User: How does this nanobody sit on its target, holo-[acyl-carrier-protein] synthase from Planctomycetota?

Target: MQVIGHGIDLVDVERIEDMLERHGTRFIERCFTVREQMYCESSPGSRSQRYAARFAAKEAVFKALGTGLVEGMAFSQIEVVREPDGRPWIQLQGRVSEVASNLGITQWQVSLSHIATHATASAIAQGAPPA

Starting nanobody: QVQLQESGGGLVQAGGSLRLSCAASGRTFSINTMGWFRQAPGKEREFVAAINLRVGSTYDADSVKGRFAISRDNAKNTVYLQMNSLKPEDTAVYYCAASRSVLLTEEDEGVDYWGQGTQVTVSS

Reply: Its CDR3 loop lies against the target's helices. Binder Val102 and Leu103 reach a hydrophobic patch around target Phe55, Phe62 and Phe75, while acidic side chains pair with target Arg15, Arg26 and Arg30. CDR2 meets the target loop spanning Thr67 to Glu71. Numbering is sequential along each chain, not an antibody scheme. All structures and outcomes here are computed predictions, not measurements.

User: Is the candidate with tyrosine in place of the binder's Gly110 better, worse or tied?

Reply: Better, as predicted. Glycine only grazes the target, whereas tyrosine packs against target Met19, Phe27, Phe55 and Phe75, probably filling a hydrophobic gap. This becomes the current lead, on which the next candidate builds.

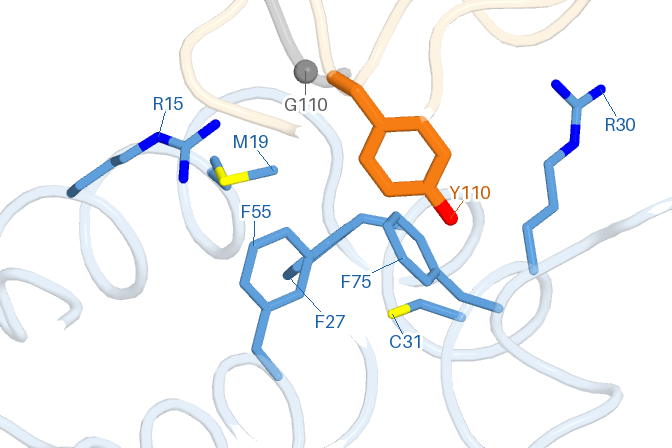
Tyrosine (orange) in place of Gly110 (gray), with target Met19, Phe27, Phe55 and Phe75 (blue). Here and below, any dashes link polar atoms that lie close in one sampled model; the text counts only contacts that most of the models share.

User: Would tyrosine in place of Ala50 make binding worse or better?

Reply: Worse, the prediction says. The ring rests on target Leu69, which alanine hardly reaches, but binder Asn52 loses target Gly68. The added bulk may unsettle CDR2.

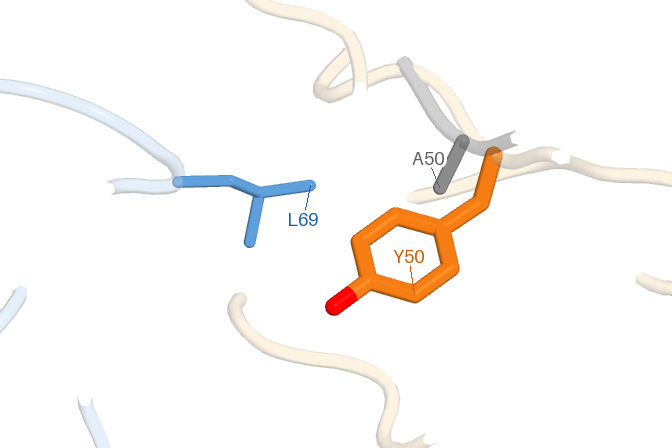
Tyrosine in place of Ala50, with target Leu69.

User: Weaker or stronger with valine in place of Ser57 and proline in place of Leu103?

Reply: Predicted to be far weaker. Serine hydrogen-bonds to target Leu69's backbone, and leucine contacts target Phe62, Ala74 and Phe75. The candidate cannot be placed reliably, and neither edit can be blamed alone.

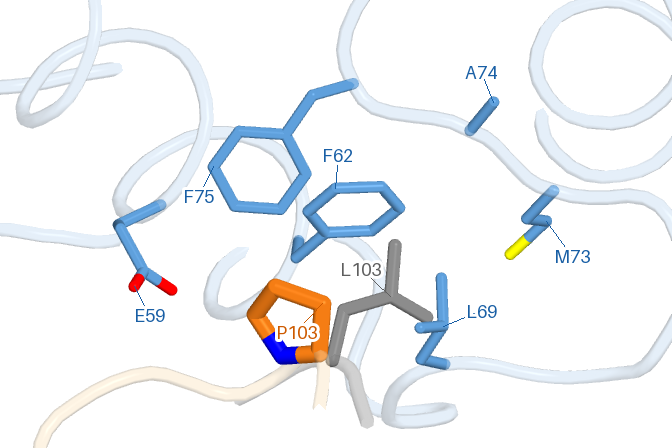
Proline in place of Leu103, with target Phe62, Ala74 and Phe75.

User: With tryptophan in place of Val102, do we lose affinity?

Reply: No, predicted affinity rises, and the edit is kept. Both residues touch target Phe62 and Lys63 and make a backbone hydrogen bond to target Glu59. The larger ring may cover the same surface more fully.

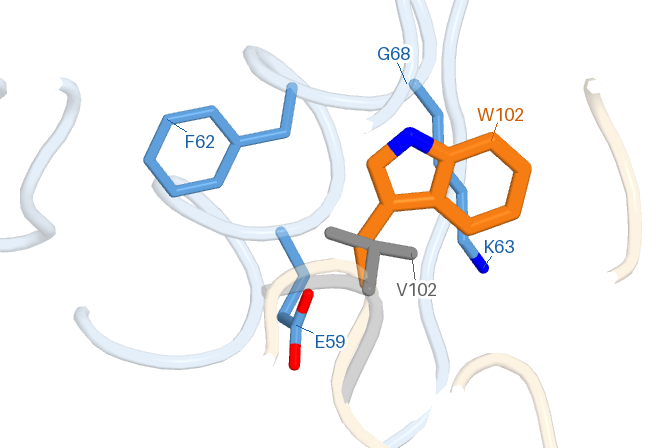
Tryptophan in place of Val102, with target Glu59, Phe62 and Lys63.

User: Better, worse or tied with phenylalanine in place of Glu109?

Reply: Better in the model, so it joins the current lead. Glutamate's salt bridges to target Arg26 and Arg30 give way to packing against target His23, Phe27, Arg30 and Cys31. Binder Glu107 picks up target Arg26, perhaps offsetting the lost charge.

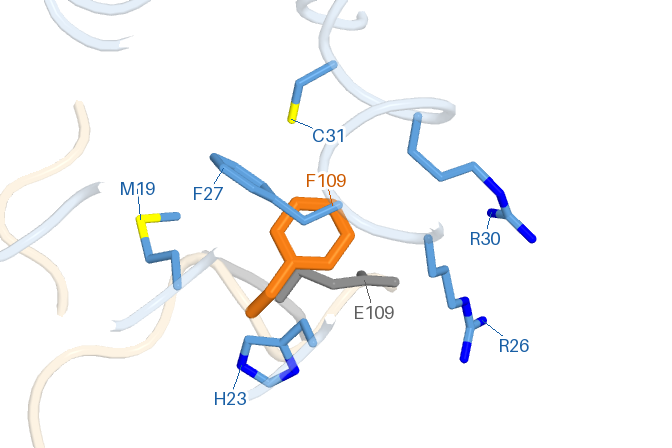
Phenylalanine in place of Glu109, with target His23, Phe27, Arg30 and Cys31.

User: Would arginine in place of Ser99 worsen or improve binding?

Reply: Predicted binding is far worse. Serine sits at the edge of target Arg15, while arginine finds no stable partner, possibly because the positive charges repel.

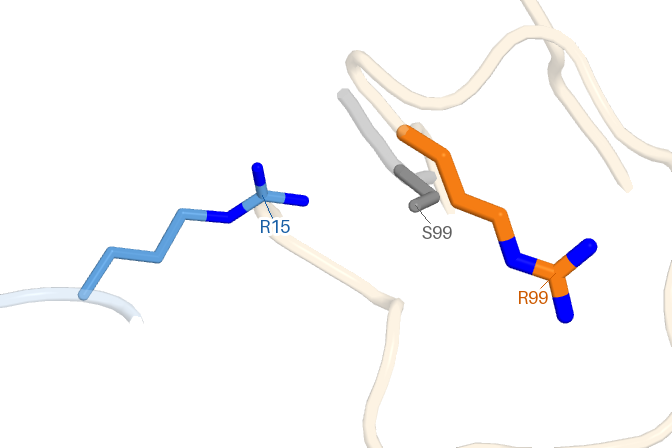
Arginine in place of Ser99, with target Arg15.

User: Is binding weaker or stronger with histidine in place of Asn52?

Reply: Neither, as modelled. Both lie against target Gly68 and Leu69, and asparagine stays.

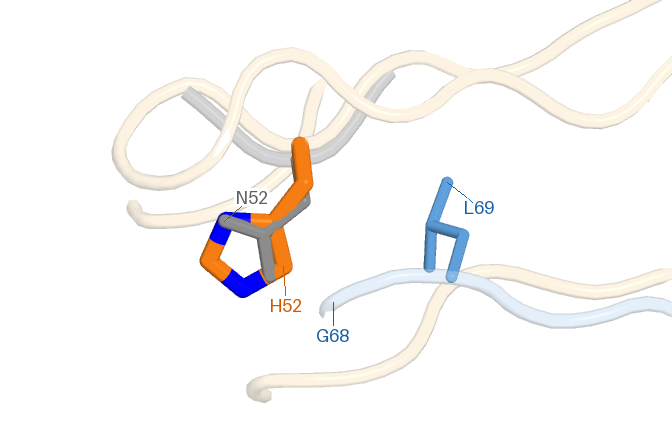
Histidine in place of Asn52, with target Gly68 and Leu69.

User: Does tyrosine in place of Leu104 cost affinity?

Reply: Yes, computed affinity falls. Tyrosine packs against target Leu69, which leucine only brushes, so the contacts don't explain the loss.

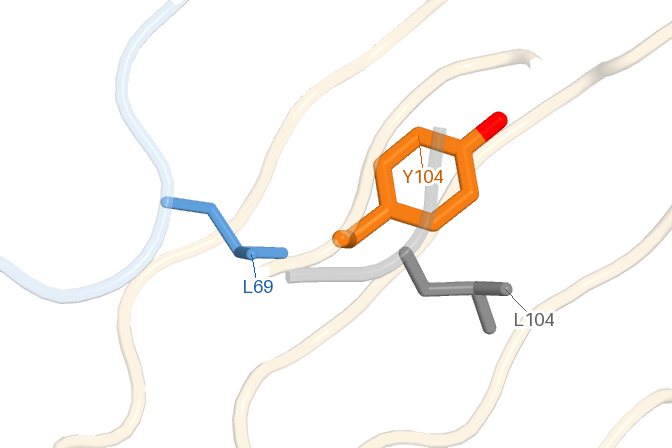
Tyrosine in place of Leu104, with target Leu69.

User: Take glycine in place of Ser57 with alanine in place of Leu103: better, worse or tied?

Reply: Worse, by prediction. Glycine loses serine's hydrogen bonds to the backbone of target Thr67 and Leu69. Alanine keeps target Phe62 and Phe75 but no longer reaches Leu69. Either loss could matter.

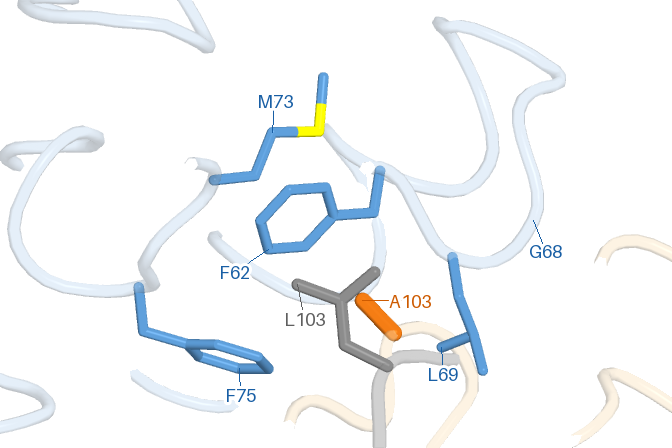
Alanine in place of Leu103, with target Phe62, Leu69 and Phe75.

User: Would arginine in place of both Val55 and Trp102 bind worse or better?

Reply: Far worse, in the model. Valine's contact with target Gly68 disappears, as do tryptophan's packing and backbone bond. Binder Arg102 sits near target Lys63, suggesting repulsion, though the two edits' effects cannot be separated.

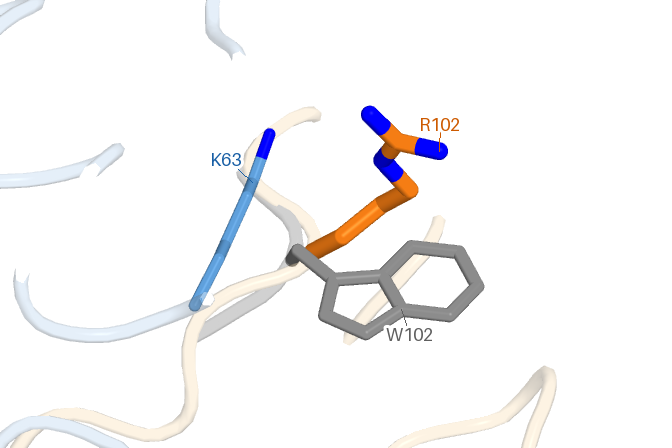
Arginine in place of Trp102, near target Lys63, with the earlier binder overlaid on the new pose.

User: Weaker or stronger with asparagine in place of Ser101 and tyrosine in place of Leu103?

Reply: Predicted to be stronger, and both enter the current lead. Asparagine keeps serine's hydrogen bond to target Arg15 and trades the one to Glu59 for packing against target Phe55 and Glu59. Tyrosine retains leucine's contacts and adds target Gly68 and Met73. It also hydrogen-bonds to the backbone of target Val70 and Met73, and through its own backbone to Glu59. The credit belongs to the pair.

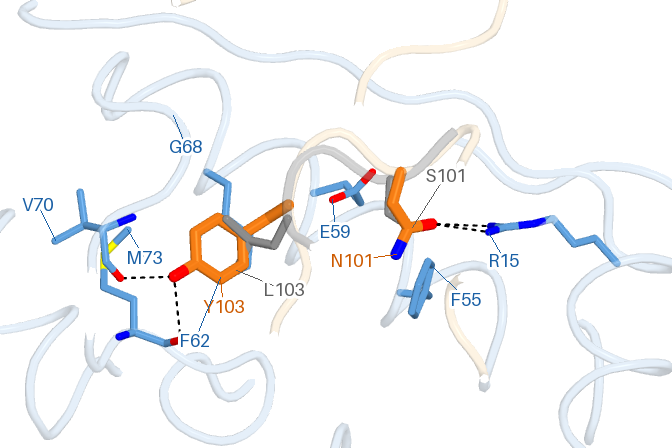
Asparagine in place of Ser101 and tyrosine in place of Leu103, with target Arg15, Glu59, Val70 and Met73.

User: Do we lose affinity with arginine in place of Tyr103?

Reply: Yes, predicted affinity falls sharply. Arginine keeps most of the packing and bonds to the target loop's backbone, but loses the bonds to target Glu59 and Val70. Its charge probably suits these hydrophobic surroundings poorly.

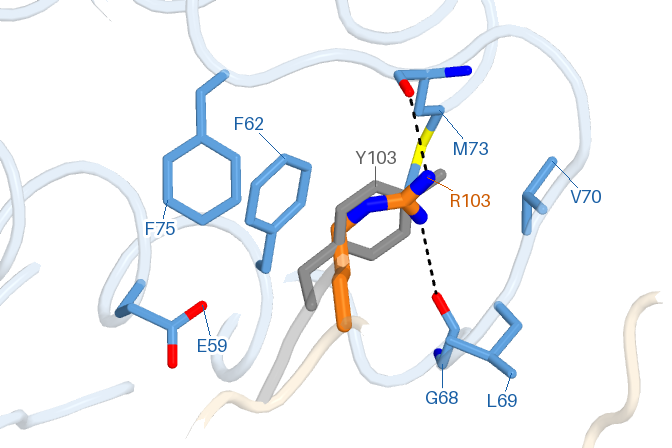
Arginine in place of Tyr103, with target Phe62, Leu69, Met73 and Phe75.

User: Is lysine in place of Asn101 better, worse or a tie?

Reply: Far worse, as computed. Lysine gains a salt bridge to target Asp9 but gives up the bond to target Arg15 and contact with Phe55. A long, positive side chain may fit badly beside that arginine.

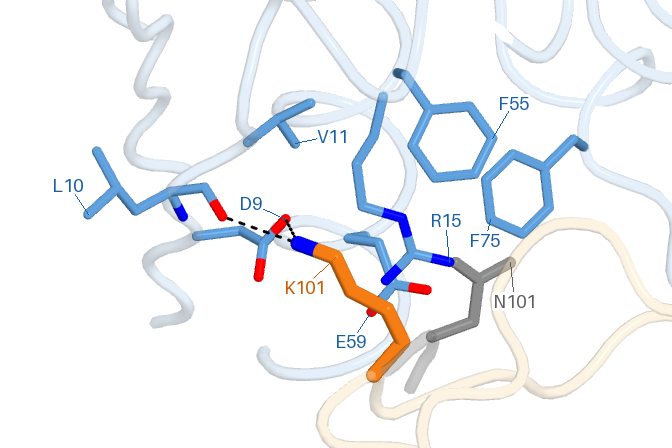
Lysine in place of Asn101, with target Asp9, Arg15 and Glu59.

User: Would glycine in place of Asn101 be worse or better?

Reply: Far worse, the model predicts. Glycine scarcely reaches target Arg15 and Glu59, and binder Tyr103 loses its bond to Glu59. Added flexibility may also loosen CDR3.

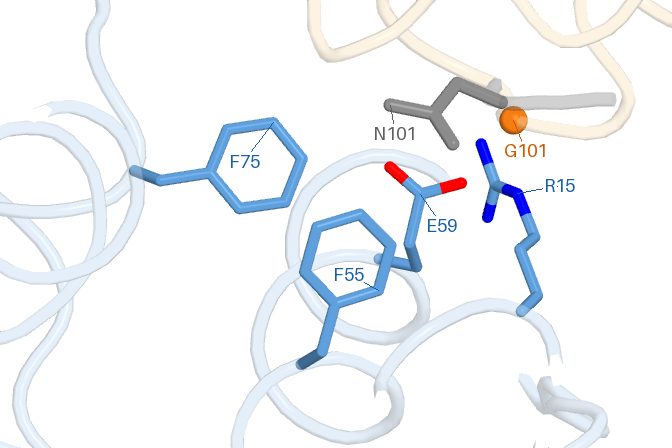
Glycine in place of Asn101, with target Arg15, Phe55 and Glu59.

User: Weaker or stronger with aspartate in place of Asn52?

Reply: Much weaker, by prediction. Asparagine rests on target Gly68, while this candidate has no trustworthy pose to interpret. Since histidine is tolerated, negative charge is a plausible cause.

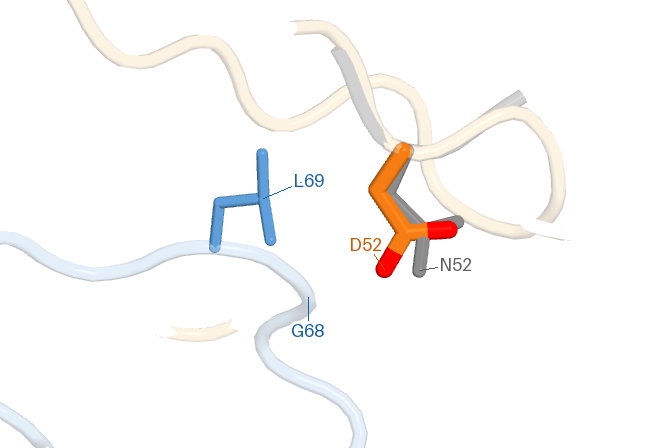
Aspartate in place of Asn52, overlaid on the earlier design's pose, with target Gly68 and Leu69.

User: Does valine in place of Thr58 lower affinity?

Reply: No, expected affinity is about the same. Both only skim target Leu69, and the current lead keeps threonine.

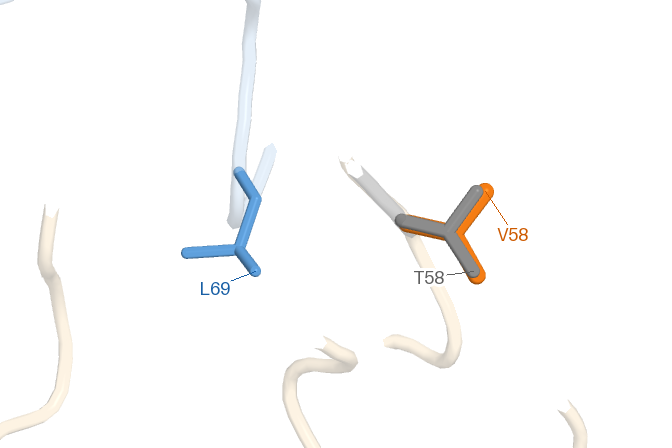
Valine in place of Thr58, with target Leu69.

User: Better, worse or tied with tryptophan in place of Tyr103?

Reply: Worse, as modelled. Tryptophan preserves most packing but loses the bonds to the backbone of target Val70 and Met73, suggesting that tyrosine's hydroxyl matters.

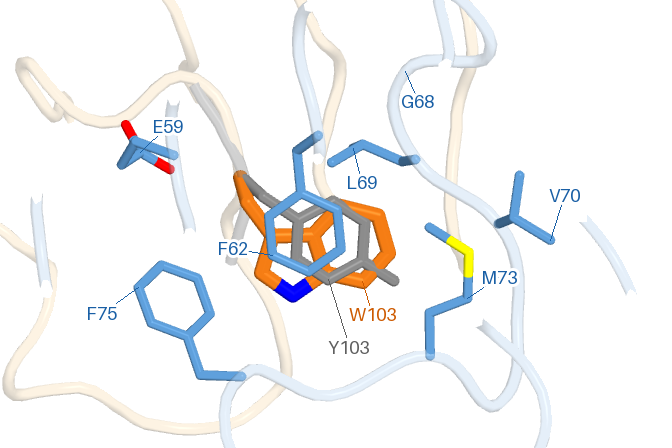
Tryptophan in place of Tyr103, with target Phe62, Val70 and Met73.

User: Would asparagine in place of Asp112 make binding worse or better?

Reply: Predicted binding is far worse. The salt bridge to target Arg15 fades to a faint contact, and CDR2 loses some packing. The side chains are similar in size, which points to charge.

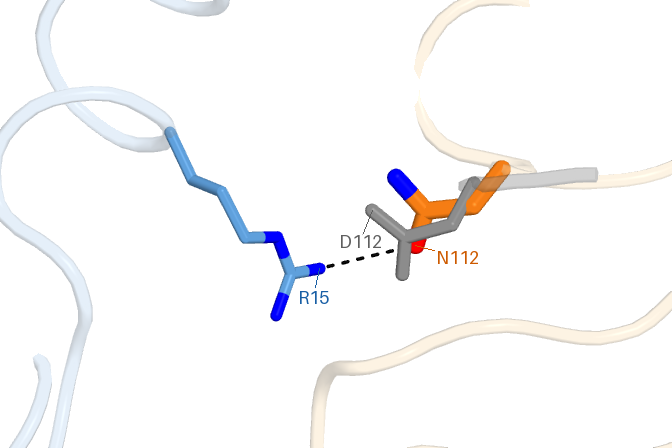
Asparagine in place of Asp112, with target Arg15.

User: Which design is best overall, and what does this target want?

Reply: The best carries Asn101, Trp102, Tyr103, Phe109 and Tyr110, and is predicted to bind far better than the start, with a confidently modelled interface.

Final nanobody: QVQLQESGGGLVQAGGSLRLSCAASGRTFSINTMGWFRQAPGKEREFVAAINLRVGSTYDADSVKGRFAISRDNAKNTVYLQMNSLKPEDTAVYYCAASRNWYLTEEDFYVDYWGQGTQVTVSS

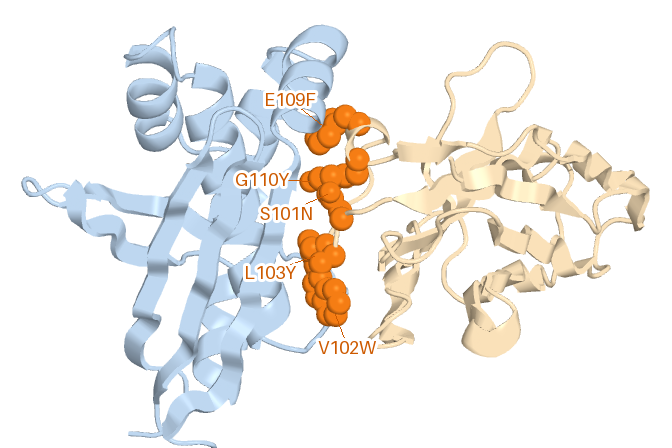
The final complex, with the target pale blue, the binder pale orange and changed side chains as orange spheres.

The predictions favor an aromatic CDR3 over the target's hydrophobic patch: tryptophan at binder position 102, phenylalanine at 109, and tyrosine at 110 and at 103, where it also bonds to the target's backbone. Facing target Arg15, they favor a small, neutral hydrogen-bonding residue at 101 and a negative charge at 112. In CDR2, they support keeping 50 small and 52 neutral. Binder Ser57 bonds to the target loop, though no edit isolates its value.

They disfavor positive charge at 99, 101 and 103, and possibly 102, along with glycine at 101, aspartate at 52, and tyrosine at 50 or 104.